Side-chain replacements in a nanobody designed against 5-hydroxyisourate hydrolase

The starting design is a nanobody (VHH) that sits on 5-hydroxyisourate hydrolase from Actinomycetes mainly through its CDR3 loop, with some help from CDR2. All structures and outcomes here come from prediction, not from measurements of binding. Residues are numbered sequentially along each chain, without an antibody numbering scheme.

Target sequence: MTDSLVDSPRLAAIAGPTTSLTTHILDLALGRPAVGVEIRLERHDPPDWSLVCTGVTGSDGRITTWSAPVGPGTYRLVADSGAYFEATSRPTFYPEITIQIRLESLPHYHVPILLSPYSYSTYLGS

Starting design: QVKLEESGGGSVQAGGSLRLSCAASGHTSSVPFMGWFRQVPGKEREGVARISLYNGGTWYADSVRDRFTISQDNAKNTVYLQMNSLKLEDTAIYYCTLSYTASFRKESRFSVWGQGTQVTVSS

The two are predicted to dock like this:
């Protein structure tokens, strides 16, 4: 519980509605889930970005739950693609990839990432 | 809860060999990475070698490439570090790690660490 225990956000400010956010990374070069990709979820709190939490893609390439509540707001997913490709001895153009998203009134958002060493794409999924 | 047991450490003369073992117990069937860090007293831990249990891919620090070999025995949930042509600078405490993240950092909340085993290389 204490990865920077003194830095944990107060929970009292999260009384409002919450939103489910999931992501899935597919390694297009291998045709397989991208396993073990560390992703920081950050919230835009102008003028800065604040770390909400960090997740890691599981054996199916997914992050389905985050260790902190997620609500409406502007966020970014910062994925450590560099470490992922290094773990399989592959070069990449992307030491990391950052995807800024807007979470609004929907109860659930899914953000798939199609990842290759020199290309990626993402879209709003379901 | 995952637990790691290291063995195989000890003292050896320079140029010699040792084989470290790390056995994992608990719920380990979905863990993608195992590996080794080492720590020289007064220095920070550094990564030595890692194997992806997902696809068998390996990584080695430059200082040990071509001398150390990491391998796995899935039937026993065990990884091995074969250390050949040992040098004085290989003297350190060697820690087994088990990690859910591809990020190979000395400190990670996504990793489990063994208690360490001493390797001492003498001239």

In CDR3, Thr101, Ser103 and Arg105 converge on target Glu38, and Ser103 also hydrogen-bonds to target Asp80. Ala102 forms a backbone-to-backbone hydrogen bond with target Gly36 and rests on Ala83, while Phe110 covers the target's strand residues Glu38, Thr54 and Val56. In CDR2, Tyr54 lies against target Val35 and Trp59 against target Glu86. Each candidate is made from, and compared with, the best design so far.

Candidate 1 combines p.Pro32Leu, p.Tyr54Arg, p.Thr101Phe and p.Ala102Phe and is computed to be strongly unfavorable. No reliable pose emerges. Two phenyl rings may be too bulky where small CDR3 residues approach target Glu38 and Gly36, and Phe101 cannot supply threonine's hydrogen bond.

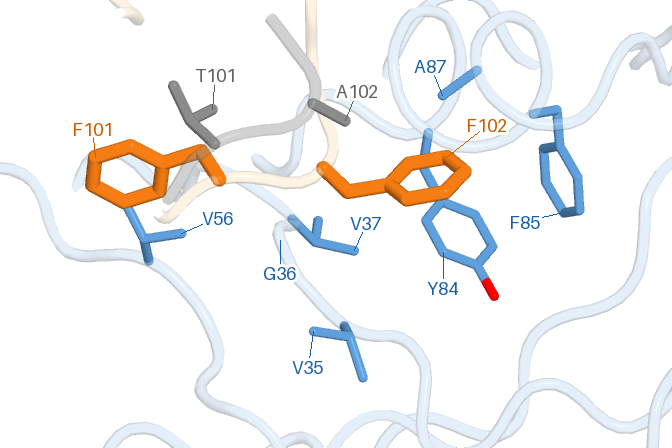
Overlay of p.Ala102Phe and p.Thr101Phe on the earlier pose near target Gly36 and Val56, with old side chains gray, new ones orange and target residues blue. These views use one predicted model apiece and draw its polar contacts as dashes; only those that persist from model to model count as bonds in the text.

Candidate 2, with p.Arg50Asp, p.Tyr54Asp, p.Ala102Ile and p.Phe110Ser, is also computed to be strongly unfavorable. Its placement is uncertain. Branched isoleucine may crowd the backbone pairing with target Gly36, and the rings that covered target Val35 and Val56 are gone.

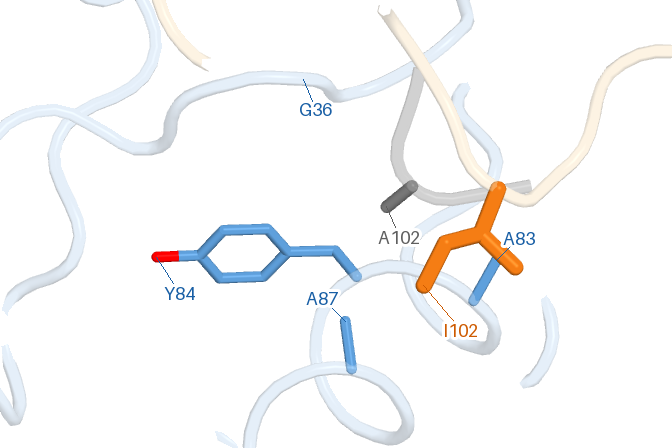
p.Ala102Ile overlaid on the earlier pose, beside target Gly36, Ala83 and Ala87.

The pairing of p.Phe33Trp and p.Thr101Ser in candidate 3 is computed to be favorable. In CDR1, the larger indole settles on target Gly36 and Ala87, which phenylalanine only grazed. Ser101 keeps the hydrogen bond to target Glu38 and now leans on that residue instead of Val56. Binder Ser108 gains a hydrogen bond to Glu38 and Arg105 a salt bridge to target Glu86, although Ser103 loses its hydrogen bonds. Both replacements are carried forward.

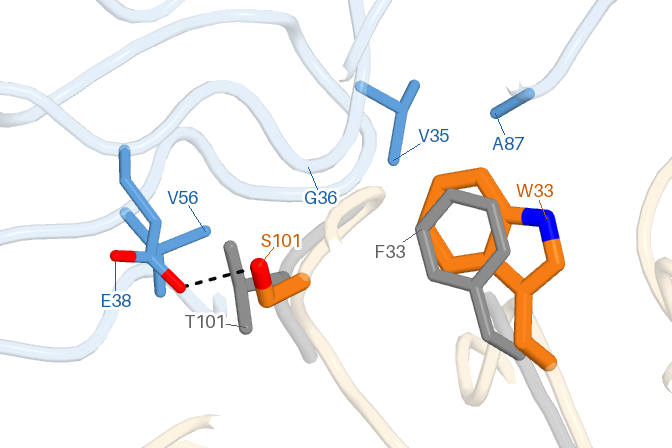
p.Thr101Ser and p.Phe33Trp with target Gly36, Glu38, Val56 and Ala87.

Candidate 4 introduces p.Trp33Phe, p.Tyr54Met, p.Asn55Asp and p.Tyr100Arg, a set computed to be favorable. Asp55 forms a salt bridge with target Arg32, where neutral asparagine had no stable partner. Flexible Met54 fits against target Val35 and Ser59, and Arg100 lies on target Val56, whereas tyrosine lay on Leu5. These gains plausibly outweigh the lighter contact of the restored Phe33, and all four replacements are kept.

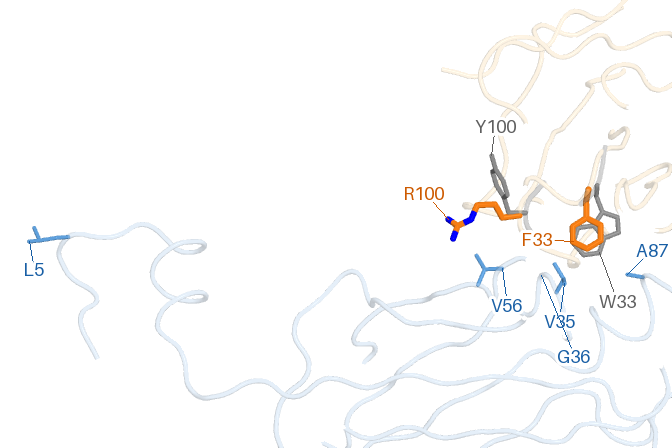
p.Tyr100Arg and p.Trp33Phe with target Leu5, Gly36, Val56 and Ala87.

Candidate 5 carries p.Phe33Tyr, p.Arg50Thr, p.Thr58Val and p.Arg109Tyr and is computed to be unfavorable. Tyr33 hydrogen-bonds to the backbone of target Val35, and the Val58 backbone to target Ser89. However, short Thr50 gives up arginine's hydrogen bond and packing with target Ala87, which may cost more. Position 109 remains peripheral.

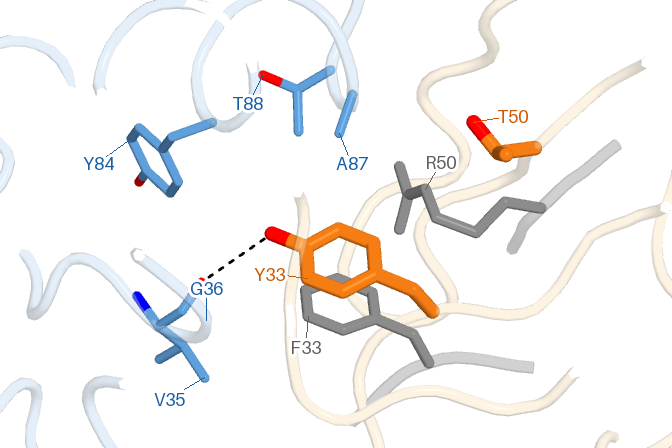
p.Phe33Tyr and p.Arg50Thr with target Val35, Gly36 and Ala87.

For candidate 6, p.Ser103Phe with p.Arg109Leu, the result is computed to be strongly unfavorable. Phe103 gains packing on target Ala83, Leu109 drops a faint contact with target Thr54, and binder Arg105 stops packing against target Glu86. A large nonpolar ring may suit the acidic surroundings poorly, but these modest contact changes do not explain so large an effect.

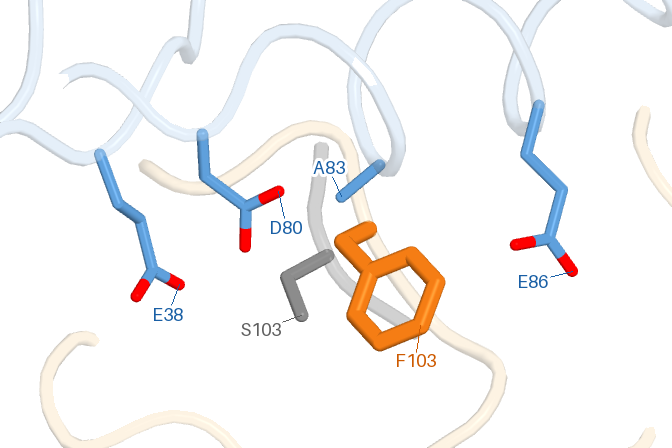
p.Ser103Phe among target Glu38, Asp80, Ala83 and Glu86.

Together, p.Ser101Thr, p.Ser103Lys and p.Phe110Ile make candidate 7, which is computed to be strongly unfavorable. Lys103 forms salt bridges with target Glu38 and Asp80, and Thr101 preserves serine's contacts. Yet Ile110 loses the whole patch that phenylalanine covered, target Glu38 and Thr54 through Val56, and binder Arg100 also leaves Val56. The added charge pairs apparently cannot offset an uncovered strand.

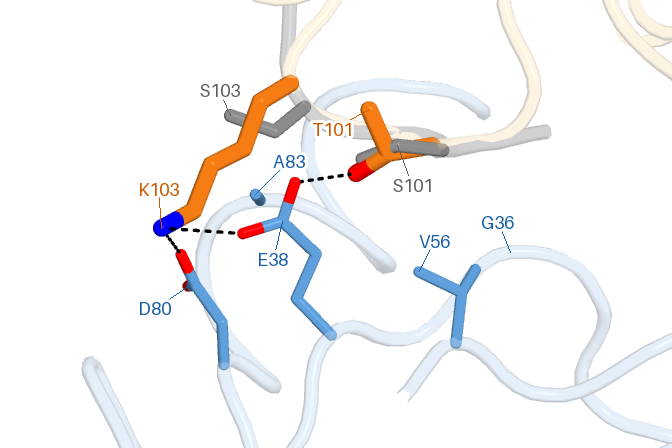
p.Ser101Thr and p.Ser103Lys with target Glu38, Val56 and Asp80.

Candidate 8, comprising p.Pro32Tyr, p.Arg50Lys and p.Arg109Gly, is computed to be favorable. Tyr32 extends proline's contact with target Val35 to Ser59. Lys50 trades arginine's hold on target Ala87 for a salt bridge with Glu86, which binder Arg105 releases. Binder Phe33 now rests on target Gly36 and Ala87, and the Thr58 backbone bonds to target Ser89. Gly109 sacrifices only a glancing contact. Broader coverage may explain the gain, and all three replacements are retained.

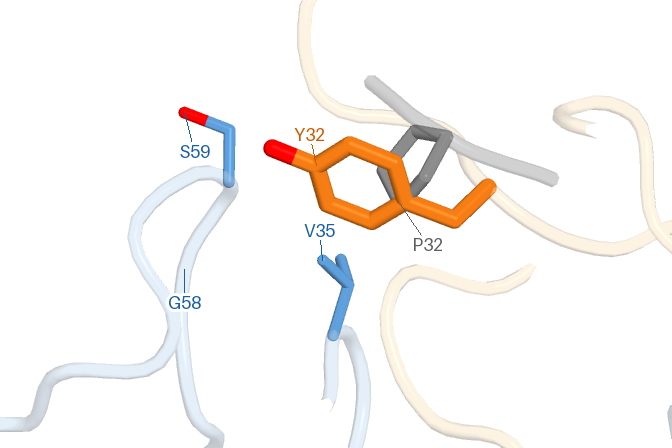
p.Pro32Tyr beside target Val35, Gly58 and Ser59.

With p.Arg100Ser and p.Ser103Asn, candidate 9 is computed to be strongly unfavorable. Ser100 is probably too short to cover target Val56. Asn103 keeps the hydrogen bond to target Asp80 but packs on Ala83 instead of Glu38. Binder Phe33, Lys50 and Ala102 all lose contacts with the target helix, suggesting a wider disturbance.

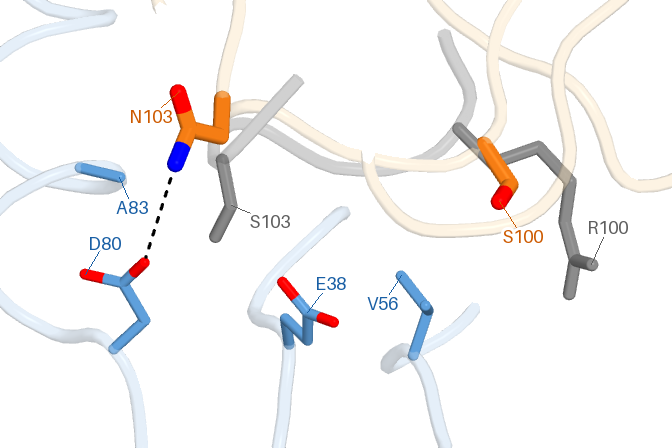
p.Ser103Asn and p.Arg100Ser with target Glu38, Val56, Asp80 and Ala83.

Candidate 10 makes p.Lys50Arg, p.Trp59Leu and p.Ser103Gly and is computed to be strongly unfavorable. Arg50 returns to target Ala87 in place of the Glu86 salt bridge, and the smaller Leu59 still touches Glu86. Gly103 has no hydroxyl to offer target Asp80. The packing of binder Phe33 and the backbone bond of Thr58 also disappear, so several losses may contribute.

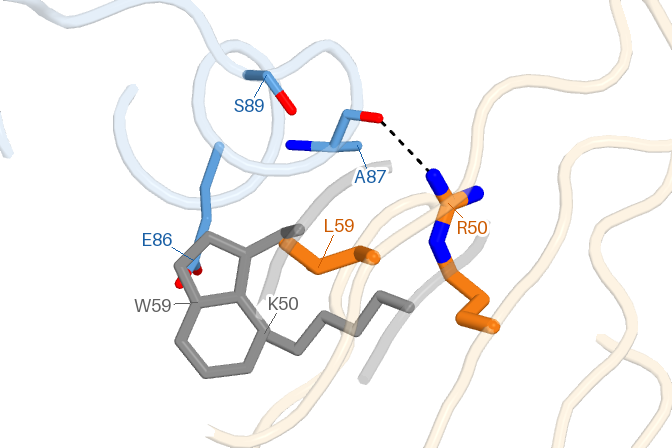
p.Trp59Leu and p.Lys50Arg near target Glu86, Ala87 and Ser89.

The replacements in candidate 11, p.Thr58Phe and p.Arg100His, are jointly computed to be unfavorable. Phe58 keeps the bond to target Ser89, which uses only the binder's backbone. His100 merely brushes target Val56, consistent with a need for longer reach, and binder Arg105 moves close to target Arg40, where like charges may repel.

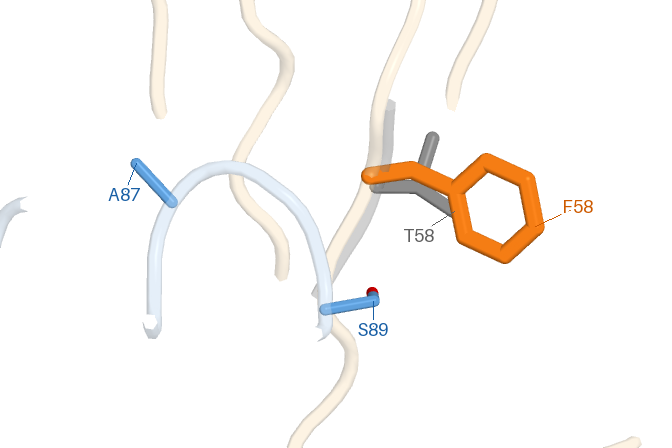
p.Thr58Phe beside target Ala87 and Ser89.

Candidate 12 brings p.Thr28Ile, p.Tyr32Phe, p.Met54Tyr and p.Glu107Pro, and is computed to be strongly unfavorable. Phe32 lacks only a hydroxyl, yet loses tyrosine's contacts with target Val35 and Ser59, while Tyr54 still meets Val35. Binder Lys50 loses its salt bridge. Positions 28 and 107 make no lasting target contact before or after, though proline could reshape CDR3.

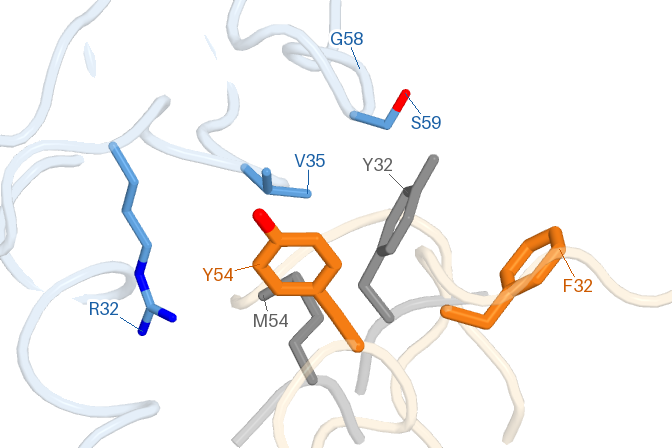
p.Tyr32Phe and p.Met54Tyr with target Arg32, Val35 and Ser59.

Combining p.Phe33Glu, p.Asp55Gly and p.Trp59Tyr in candidate 13 is computed to be strongly unfavorable. The complex cannot be modelled with confidence. Glutamate puts a charge where a ring lay on target Gly36 and Ala87, glycine removes the partner of target Arg32, and tyrosine offers Glu86 a smaller face. Any of these could contribute.

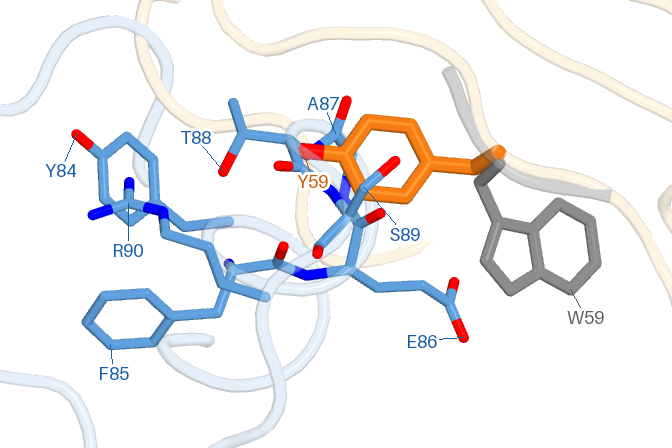
p.Trp59Tyr overlaid on the earlier pose, alongside target Tyr84 through Arg90.

Candidate 14, with p.Gly57Asp, p.Thr58Gly, p.Ala102Val and p.Arg105Asn, is computed to be strongly unfavorable. Again there is no dependable pose. Neutral Asn105 cannot reproduce the salt bridges to target Glu38 and Asp80, and Val102 adds bulk beside target Gly36. The CDR2 replacements may also unsettle the backbone facing target Ser89.

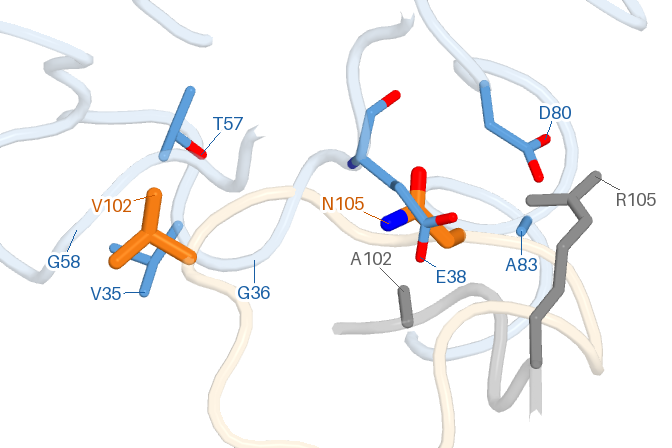
p.Ala102Val and p.Arg105Asn overlaid on the earlier pose, near target Gly36, Glu38, Asp80 and Ala83.

In candidate 15, the set p.Ser52Gly, p.Thr58Val, p.Ser101Tyr and p.Phe110Tyr is computed to be strongly unfavorable. The binder's position is unresolved. Like phenylalanine earlier, tyrosine at 101 may not fit against target Glu38. Tyr110 adds a hydroxyl to a ring that lay against the target strands, but its effect cannot be separated from the others.

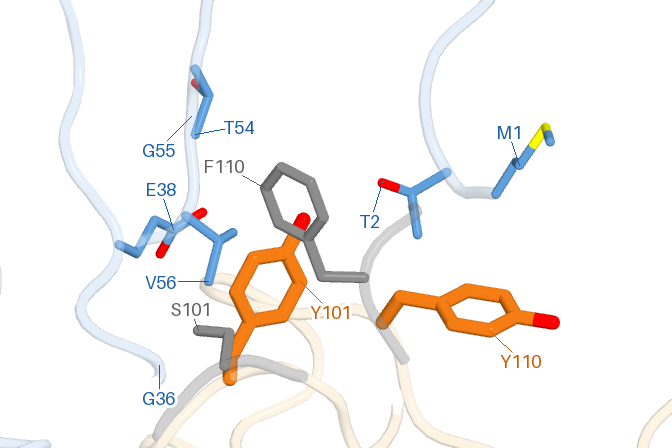
p.Ser101Tyr and p.Phe110Tyr with target Glu38, Thr54, Gly55 and Val56.

The best design overall is candidate 8, which has a confidently predicted interface and is computed to be much more favorable than the start. It accumulates p.Pro32Tyr, p.Arg50Lys, p.Tyr54Met, p.Asn55Asp, p.Tyr100Arg, p.Thr101Ser and p.Arg109Gly.

Final design: QVKLEESGGGSVQAGGSLRLSCAASGHTSSVYFMGWFRQVPGKEREGVAKISLMDGGTWYADSVRDRFTISQDNAKNTVYLQMNSLKLEDTAIYYCTLSRSASFRKESGFSVWGQGTQVTVSS

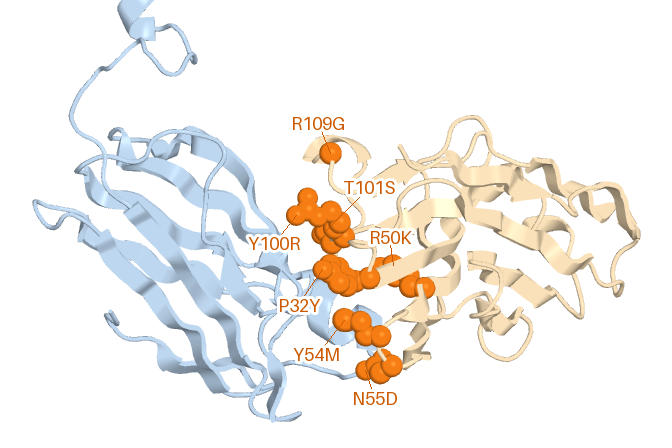
The whole final complex, with the target pale blue, the binder pale orange and side chains that differ from the start as orange spheres.

Because no replacement is tested alone, the preferences at individual positions are inferences. The predictions favor a CDR3 with small residues at its center: serine or threonine at 101 for target Glu38, alanine at 102 for the backbone pairing with target Gly36, and serine at 103 for target Asp80. Arg105 complements both acids, while Phe110 and the long Arg100 cover the strand around target Val56. Outside CDR3, they favor Tyr32 and Met54 on target Val35, an aromatic ring at 33 over target Gly36 and Ala87, Lys50 and Trp59 at target Glu86, Asp55 opposite target Arg32, and a backbone at 58 that can reach target Ser89. They argue against rings at 101, anything larger than alanine at 102, shorter side chains at 100, replacing Ser103 or Phe110, and adding salt bridges at the expense of established packing.